Interviewer: A phenylalanine sits on a helix of the Companilactobacillus bacteriocin immunity protein, in the site our 94-residue minibinder faces.

The target sequence is: MDNSKQKLLLSLLVEFEKSFSKQINESVINQKIEQLVTDSVQELSNKQYRGSLFDKRVNELIKSVNHAKNDEHLIFNDYSRRLWEQISQISQRTTSFETAYSLIDILNSKNASLRL

The starting binder is: SDEELEKYFDVKKLKKYLKIAKKLAKEMEKGKPKQSPDEIHDIADEINDFMRKVMAKLLAVKDKKSKVTKKVKKQLKELEKTHSKILDLLAKML

The predicted pose of the binder on its target:
Amino acid sequence: MDNSKQKLLLSLLVEFEKSFSKQINESVINQKIEQLVTDSVQELSNKQYRGSLFDKRVNELIKSVNHAKNDEHLIFNDYSRRLWEQISQISQRTTSFETAYSLIDILNSKNASLRL
Amino acid sequence: SDEELEKYFDVKKLKKYLKIAKKLAKEMEKGKPKQSPDEIHDIADEINDFMRKVMAKLLAVKDKKSKVTKKVKKQLKELEKTHSKILDLLAKML
Repeated sequence: MDNSKQKLLLSLLVEFEKSFSKQINESVINQKIEQLVTDSVQELSNKQYRGSLFDKRVNELIKSVNHAKNDEHLIFNDYSRRLWEQISQISQRTTSFETAYSLIDILNSKNASLRL
Repeated sequence: SDEELEKYFDVKKLKKYLKIAKKLAKEMEKGKPKQSPDEIHDIADEINDFMRKVMAKLLAVKDKKSKVTKKVKKQLKELEKTHSKILDLLAKML
């Protein structure tokens, strides 16, 4: 992603970290994800995290948090949830390879079925 | 034709980047990269830009079942895996 979008995404991640860490929840998964987010924001704030390296690390964070949300009962407060939606939207625009591979496989199957 | 598809995807450049990426990853694993972290960063971004172009071509190509198209898909997946490994190794250098 470009430098201006990277700065925006990092600012949203910092704000998410603050909002999420103020949430009153003592569950093991919430504490685990809080630590993961804190560590990731610190790592991503390093000026040497740019371009493809920044994108890859952000995508790994998003995968881990979404897995916890979907499968491990991670709970967001309302502000954290709204911030996470914005973070996910910006990141989806730069993280297309896995989705693109799946789409290509689907299209290959449909094209094969539709060939005369 | 297979030749037209190879030019369309720029298969020669795909093979070149794959060779470059594998060599760089191997040197980085041994702790002996000749490039600085900034140079590795630039190479990784160059490879990423090329991979995105090939992906766009794979989505647009009419003959998705051709041998060339399938080979390109496999080589792109391999390049993506090697690129991801380079980025992991770069992060450890920081």

How should we read the outcomes?

Designer: Every gain, loss or tie is a computational estimate, as is every structure, and none is measured. Each mutant is compared with the parent sequence, the best design so far. Changed residues belong to the binder, and those they touch to the target.

Interviewer: Leucine 87 rests against the target's Ser52, Leu53 and Lys56. What does leucine 87 to methionine do?

Designer: The mutant scores far below the parent sequence and has no reliable predicted placement. That spot may need leucine's compact, branched shape.

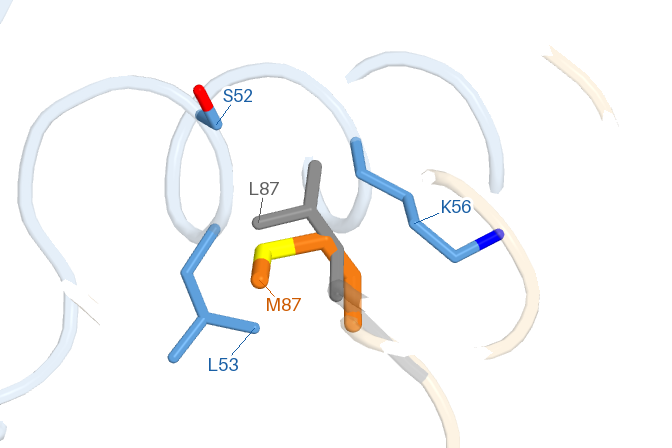
Leucine 87 to methionine beside Ser52, Leu53 and Lys56, with the old side chain gray, the new orange and target residues blue. Throughout, dashed lines are the polar contacts of just the one model drawn; some don't hold up in repeat predictions, and the text doesn't count them.

Interviewer: And leucine 90 to methionine, where leucine touches Leu53?

Designer: It ties, so leucine stays. Methionine also reaches Leu53, apparently serving equally well.

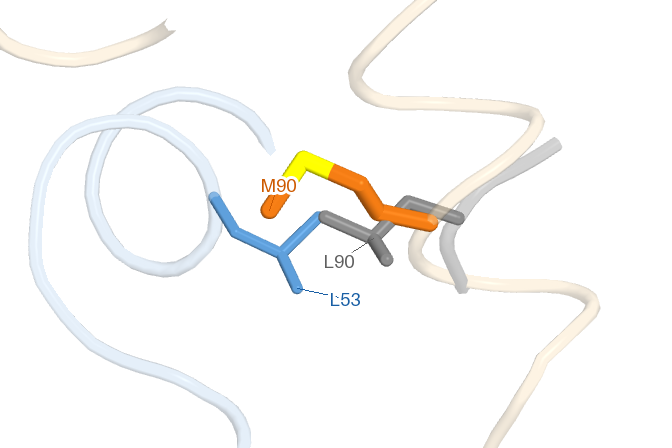
Leucine 90 to methionine beside target Leu53.

Interviewer: In a loop, lysine 65 grazes Ala112 and Arg115. What about lysine 65 to tyrosine?

Designer: The prediction hardly moves, and the change is dropped. Tyrosine lies against Leu107 and Asn108 and hydrogen bonds to the Leu107 backbone; why that brings no gain is unclear.

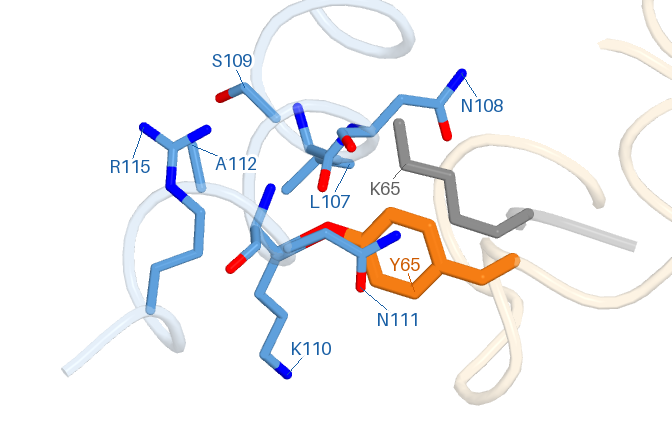
Lysine 65 to tyrosine near target Leu107, Asn108, Ala112 and Arg115.

Interviewer: Aspartate 45 hydrogen bonds to Ser52's backbone and side chain. How does aspartate 45 to histidine fare?

Designer: It is predicted to bind far worse. No dependable arrangement emerges, perhaps because a bulkier ring cannot reproduce the carboxylate's hydrogen bonds.

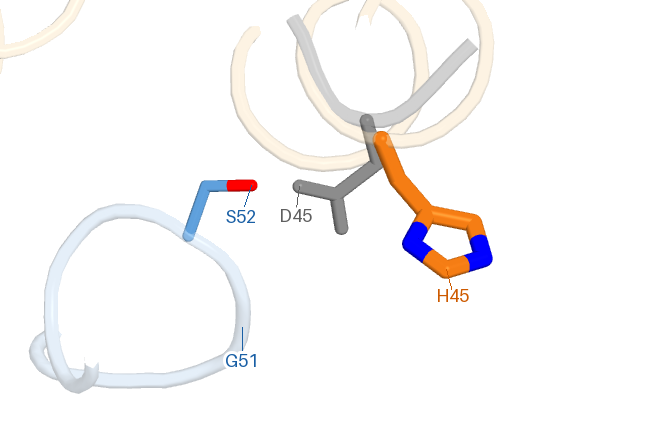
Aspartate 45 to histidine beside target Gly51 and Ser52.

Interviewer: Take histidine 41 to leucine with lysine 64 to arginine. Histidine hydrogen bonds to Gln48's backbone and touches Arg50 and Leu53, while lysine meets Asn108.

Designer: This mutant scores above the parent sequence and replaces it. Leucine leans on Arg50, and arginine on Leu107. Better nonpolar packing may be the reason, but neither change can be credited alone.

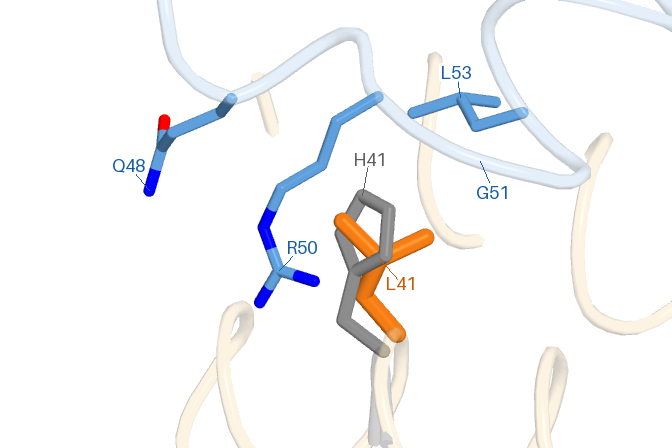
Histidine 41 to leucine near target Gln48, Arg50 and Leu53.

Interviewer: Lysine 73 touches Ile104 and forms a salt bridge with Asp105. What of lysine 73 to arginine, plus leucine 90 to methionine at the Leu53 contact?

Designer: They come out level, and neither is kept. Arginine preserves lysine's charge and contacts, which may explain the tie, while methionine only brushes Gln48 and Leu53.

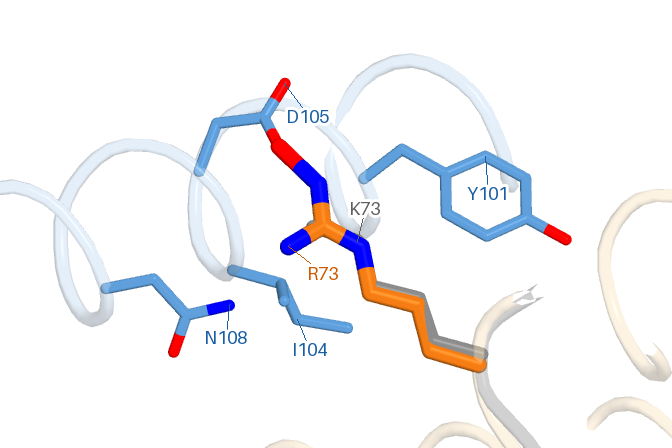
Lysine 73 to arginine near target Ile104 and Asp105.

Interviewer: Suppose that same lysine 73 goes to histidine, alongside lysine 65 to threonine, where lysine now has no lasting contact.

Designer: Another draw, so the parent sequence stands. Threonine stays unengaged, and histidine sits against Tyr101 and Ile104 without the salt bridge. The added packing may offset that loss.

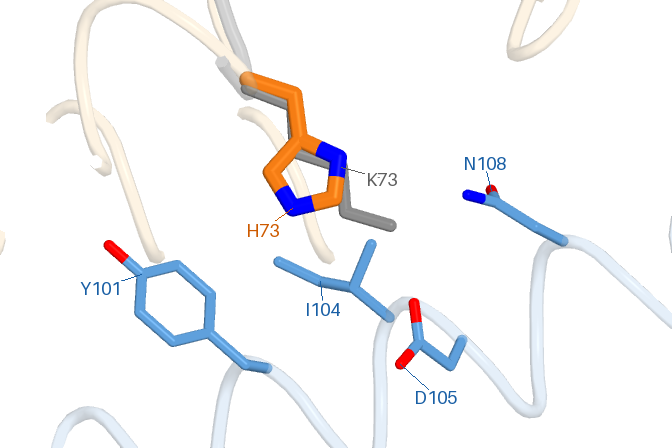
Lysine 73 to histidine near target Tyr101, Ile104 and Asp105.

Interviewer: How about leucine 58 to isoleucine, at an Ile104 contact, with leucine 87 to methionine against Ser52, Leu53 and Lys56?

Designer: Predicted binding is far worse, and the binder's placement is uncertain. The change at 87 does this by itself, so we learn little about isoleucine.

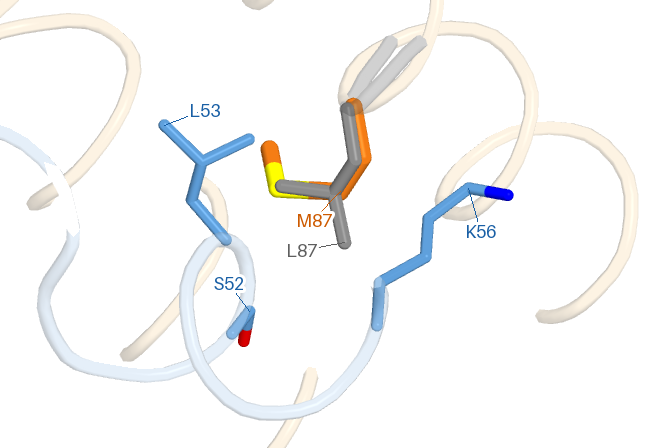
Leucine 87 to methionine beside target Ser52, Leu53 and Lys56.

Interviewer: Consider arginine 52 to glutamine and leucine 76 to arginine. The originals lie against Phe97 and Tyr101, respectively.

Designer: That scores below the parent sequence. Glutamine just skims Phe97 and Glu98, and arginine skims Glu98. The binder shifts, its Met51 losing Phe97, its Met55 losing Ala100 and its Leu58 losing Ile104. Together the changes seem to unseat it from this hydrophobic patch.

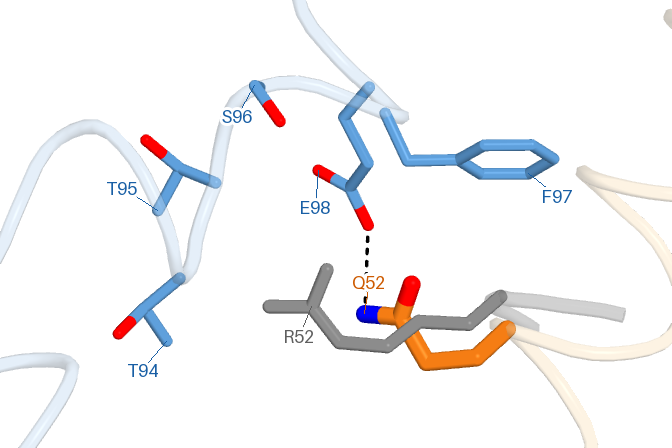
Arginine 52 to glutamine near target Thr95, Phe97 and Glu98.

Interviewer: What about lysine 77 to serine and leucine 90 to asparagine, where lysine touches Tyr101 and leucine Leu53?

Designer: The pair is predicted to bind worse. Serine still touches Tyr101 and adds a backbone hydrogen bond, but asparagine holds no steady contact. Uncovering nonpolar Leu53 is a plausible cost, though it isn't isolated.

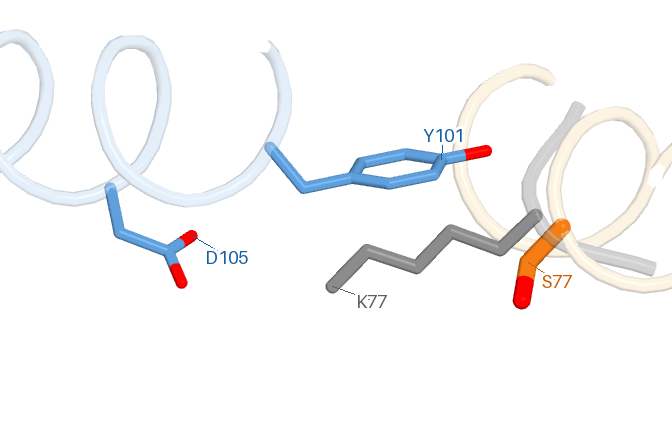
Lysine 77 to serine near target Tyr101 and Asp105.

Interviewer: Now lysine 73 to serine and aspartate 88 to tyrosine. Lysine has Ile104 and Asp105 as partners; aspartate forms a salt bridge with Lys56, close to the like-charged Glu60.

Designer: It scores below the parent sequence. Serine makes only a backbone hydrogen bond with Tyr101, and tyrosine scarcely reaches Lys56. The lost salt bridges and packing probably outweigh any relief from repulsion.

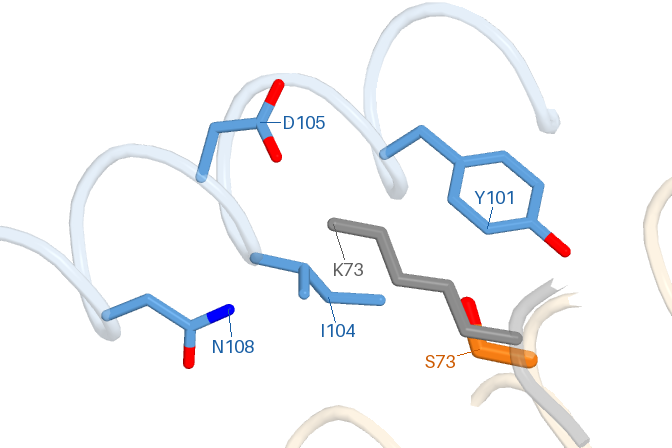
Lysine 73 to serine near target Tyr101, Ile104 and Asp105.

Interviewer: And lysine 73 to leucine alone, at those Ile104 and Asp105 contacts?

Designer: It is predicted to bind better and becomes the parent sequence. Leucine nestles against Tyr101 and Ile104, although the salt bridge goes and binder Leu76 loosens from Tyr101. Histidine reaches the same pair without a gain in its mutant, so leucine's greater hydrophobicity may matter.

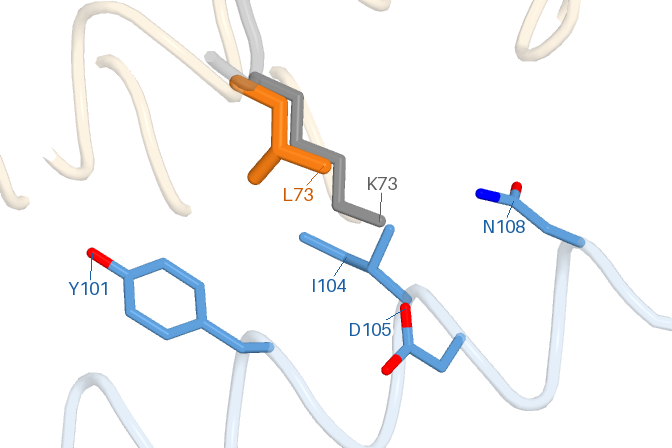
Lysine 73 to leucine near target Tyr101, Ile104 and Asp105.

Interviewer: What follows from arginine 64 to proline with serine 84 to glutamate? Arginine now spans Leu107 and Asn108, and serine grazes Lys56.

Designer: The mutant scores below the parent sequence. Glutamate settles against Lys56, but proline keeps only Asn108, and binder Glu80 stops packing against Tyr101. Lost packing or a stiffened loop could be responsible.

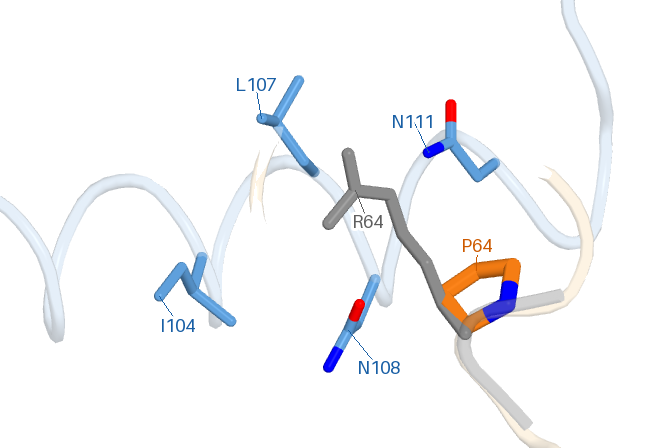
Arginine 64 to proline near target Leu107 and Asn108.

Interviewer: Try serine 84 to glutamine with alanine 91 to tyrosine. Serine lightly touches Lys56, as alanine does Tyr49 and Leu53.

Designer: Modelled binding is far worse. Glutamine hydrogen bonds to Lys56, and tyrosine bonds to Glu43 while pressing on it, Tyr49 and Arg57. Yet binder Leu41 loses Gln48 and Leu53. The added bulk may disturb the fit, but the contacts don't explain so large a drop.

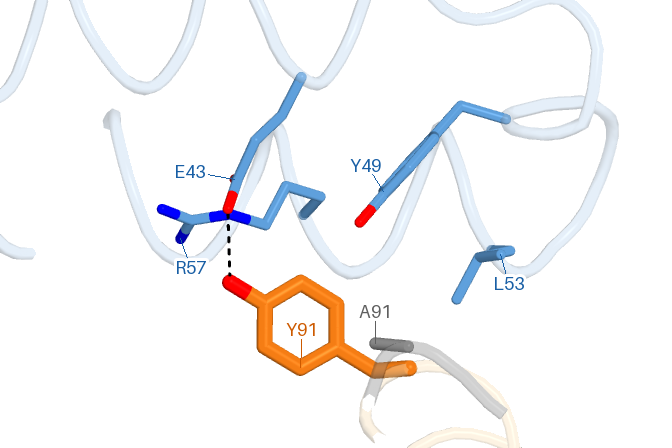
Alanine 91 to tyrosine near target Glu43, Tyr49, Leu53 and Arg57.

Interviewer: What about methionine 51 to tyrosine, against Phe97, with arginine 64 to glutamine, against Leu107 and Asn108?

Designer: That scores far below the parent sequence. Tyrosine retains Phe97 and glutamine only Leu107, while the binder's Leu41, Leu59 and Leu73 lose Gln48, Ile104 and Tyr101, respectively. The ring might wedge the surfaces apart, though either change could contribute.

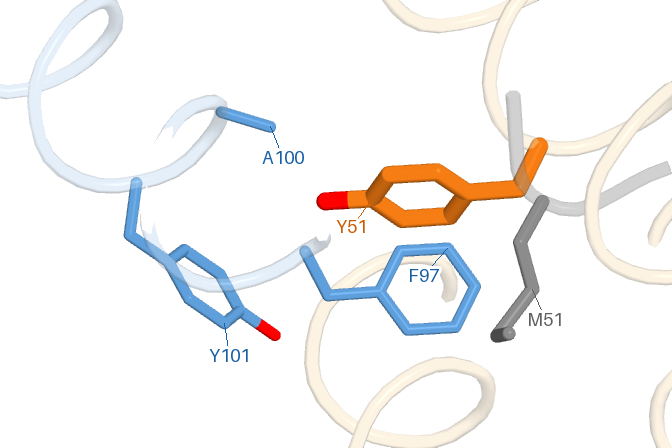
Methionine 51 to tyrosine near target Phe97, Ala100 and Tyr101.

Interviewer: Glutamate 80 lies against Phe97 and Tyr101, hydrogen bonding to the latter. How does glutamate 80 to methionine do?

Designer: It is predicted to bind worse. Methionine keeps only Phe97. Binder Asn48 gains Phe97, but binder Met55 loses it, and binder Leu41 leaves Gln48 and Leu53. The hydrogen bond probably helps align the interface.

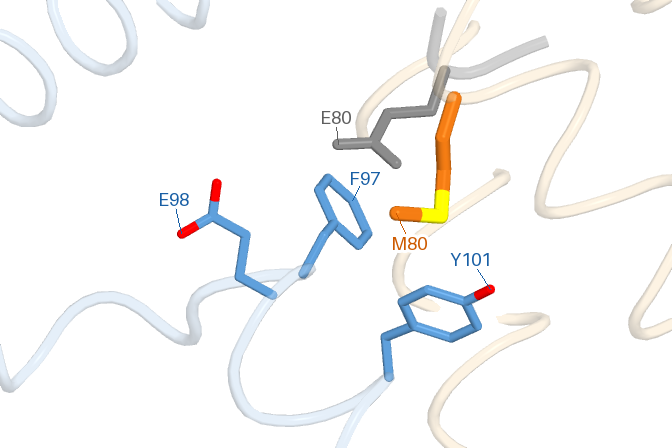
Glutamate 80 to methionine near target Phe97, Glu98 and Tyr101.

Interviewer: And leucine 58 to glutamate with leucine 76 to phenylalanine? The first rests on Ile104; the second now only brushes Tyr101.

Designer: They score about even with the parent sequence, which stays. Phenylalanine meets Phe97 and Tyr101, glutamate hardly reaches Ile104, and binder Leu41 loses Gln48. Gains and losses may cancel.

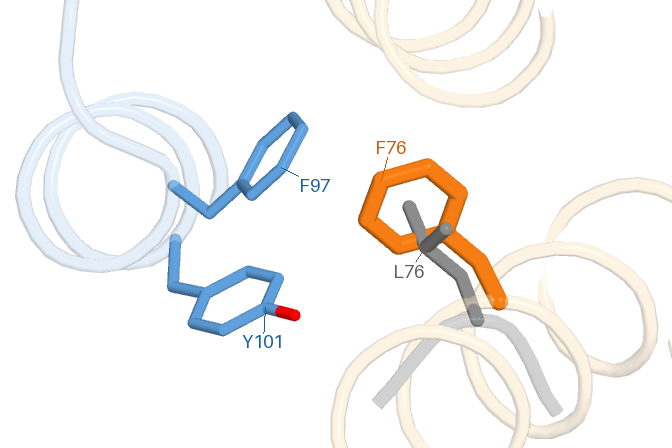
Leucine 76 to phenylalanine beside target Phe97 and Tyr101.

Interviewer: Which design is best overall?

Designer: The one carrying histidine 41 to leucine, lysine 64 to arginine and lysine 73 to leucine. It scores far above the start, with a confidently predicted interface.

Its sequence is: SDEELEKYFDVKKLKKYLKIAKKLAKEMEKGKPKQSPDEILDIADEINDFMRKVMAKLLAVKDRKSKVTKKVLKQLKELEKTHSKILDLLAKML

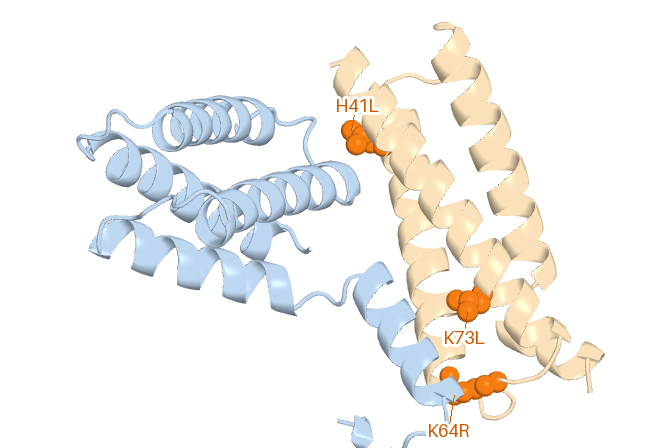
The whole final complex, target pale blue and binder pale orange, with side chains that differ from the start as orange spheres.

Interviewer: So what does this target want from a binder?

Designer: The predictions favor nonpolar cover for the target's Phe97, Ala100, Tyr101 and Ile104, supplied by binder Met51, Met55, Leu58, Leu59 and Leu73. At 73, leucine does better than a salt-bridging lysine. Around them, binder Arg52 lies on Phe97, Arg64 reaches Leu107 and Asn108, and Glu80 gives Tyr101 a hydrogen-bond partner.

Along the target's stretch from Gln48 to Lys56, they favor leucine at binder positions 41 and 87, leucine or methionine at 90, and aspartate at 45 to bond with Ser52. Binder Asp38, Asp42 and Asp45 pair with target Arg50, and binder Asp88 with target Lys56.

The clearest things to avoid are methionine at 87 or 80 and histidine at 45. Tyrosine at 51, 88 or 91, proline at 64, arginine at 76 and asparagine at 90 also look unfavorable, though each appears only alongside another change. Extra contacts alone do not ensure better predicted binding, especially when existing ones are lost.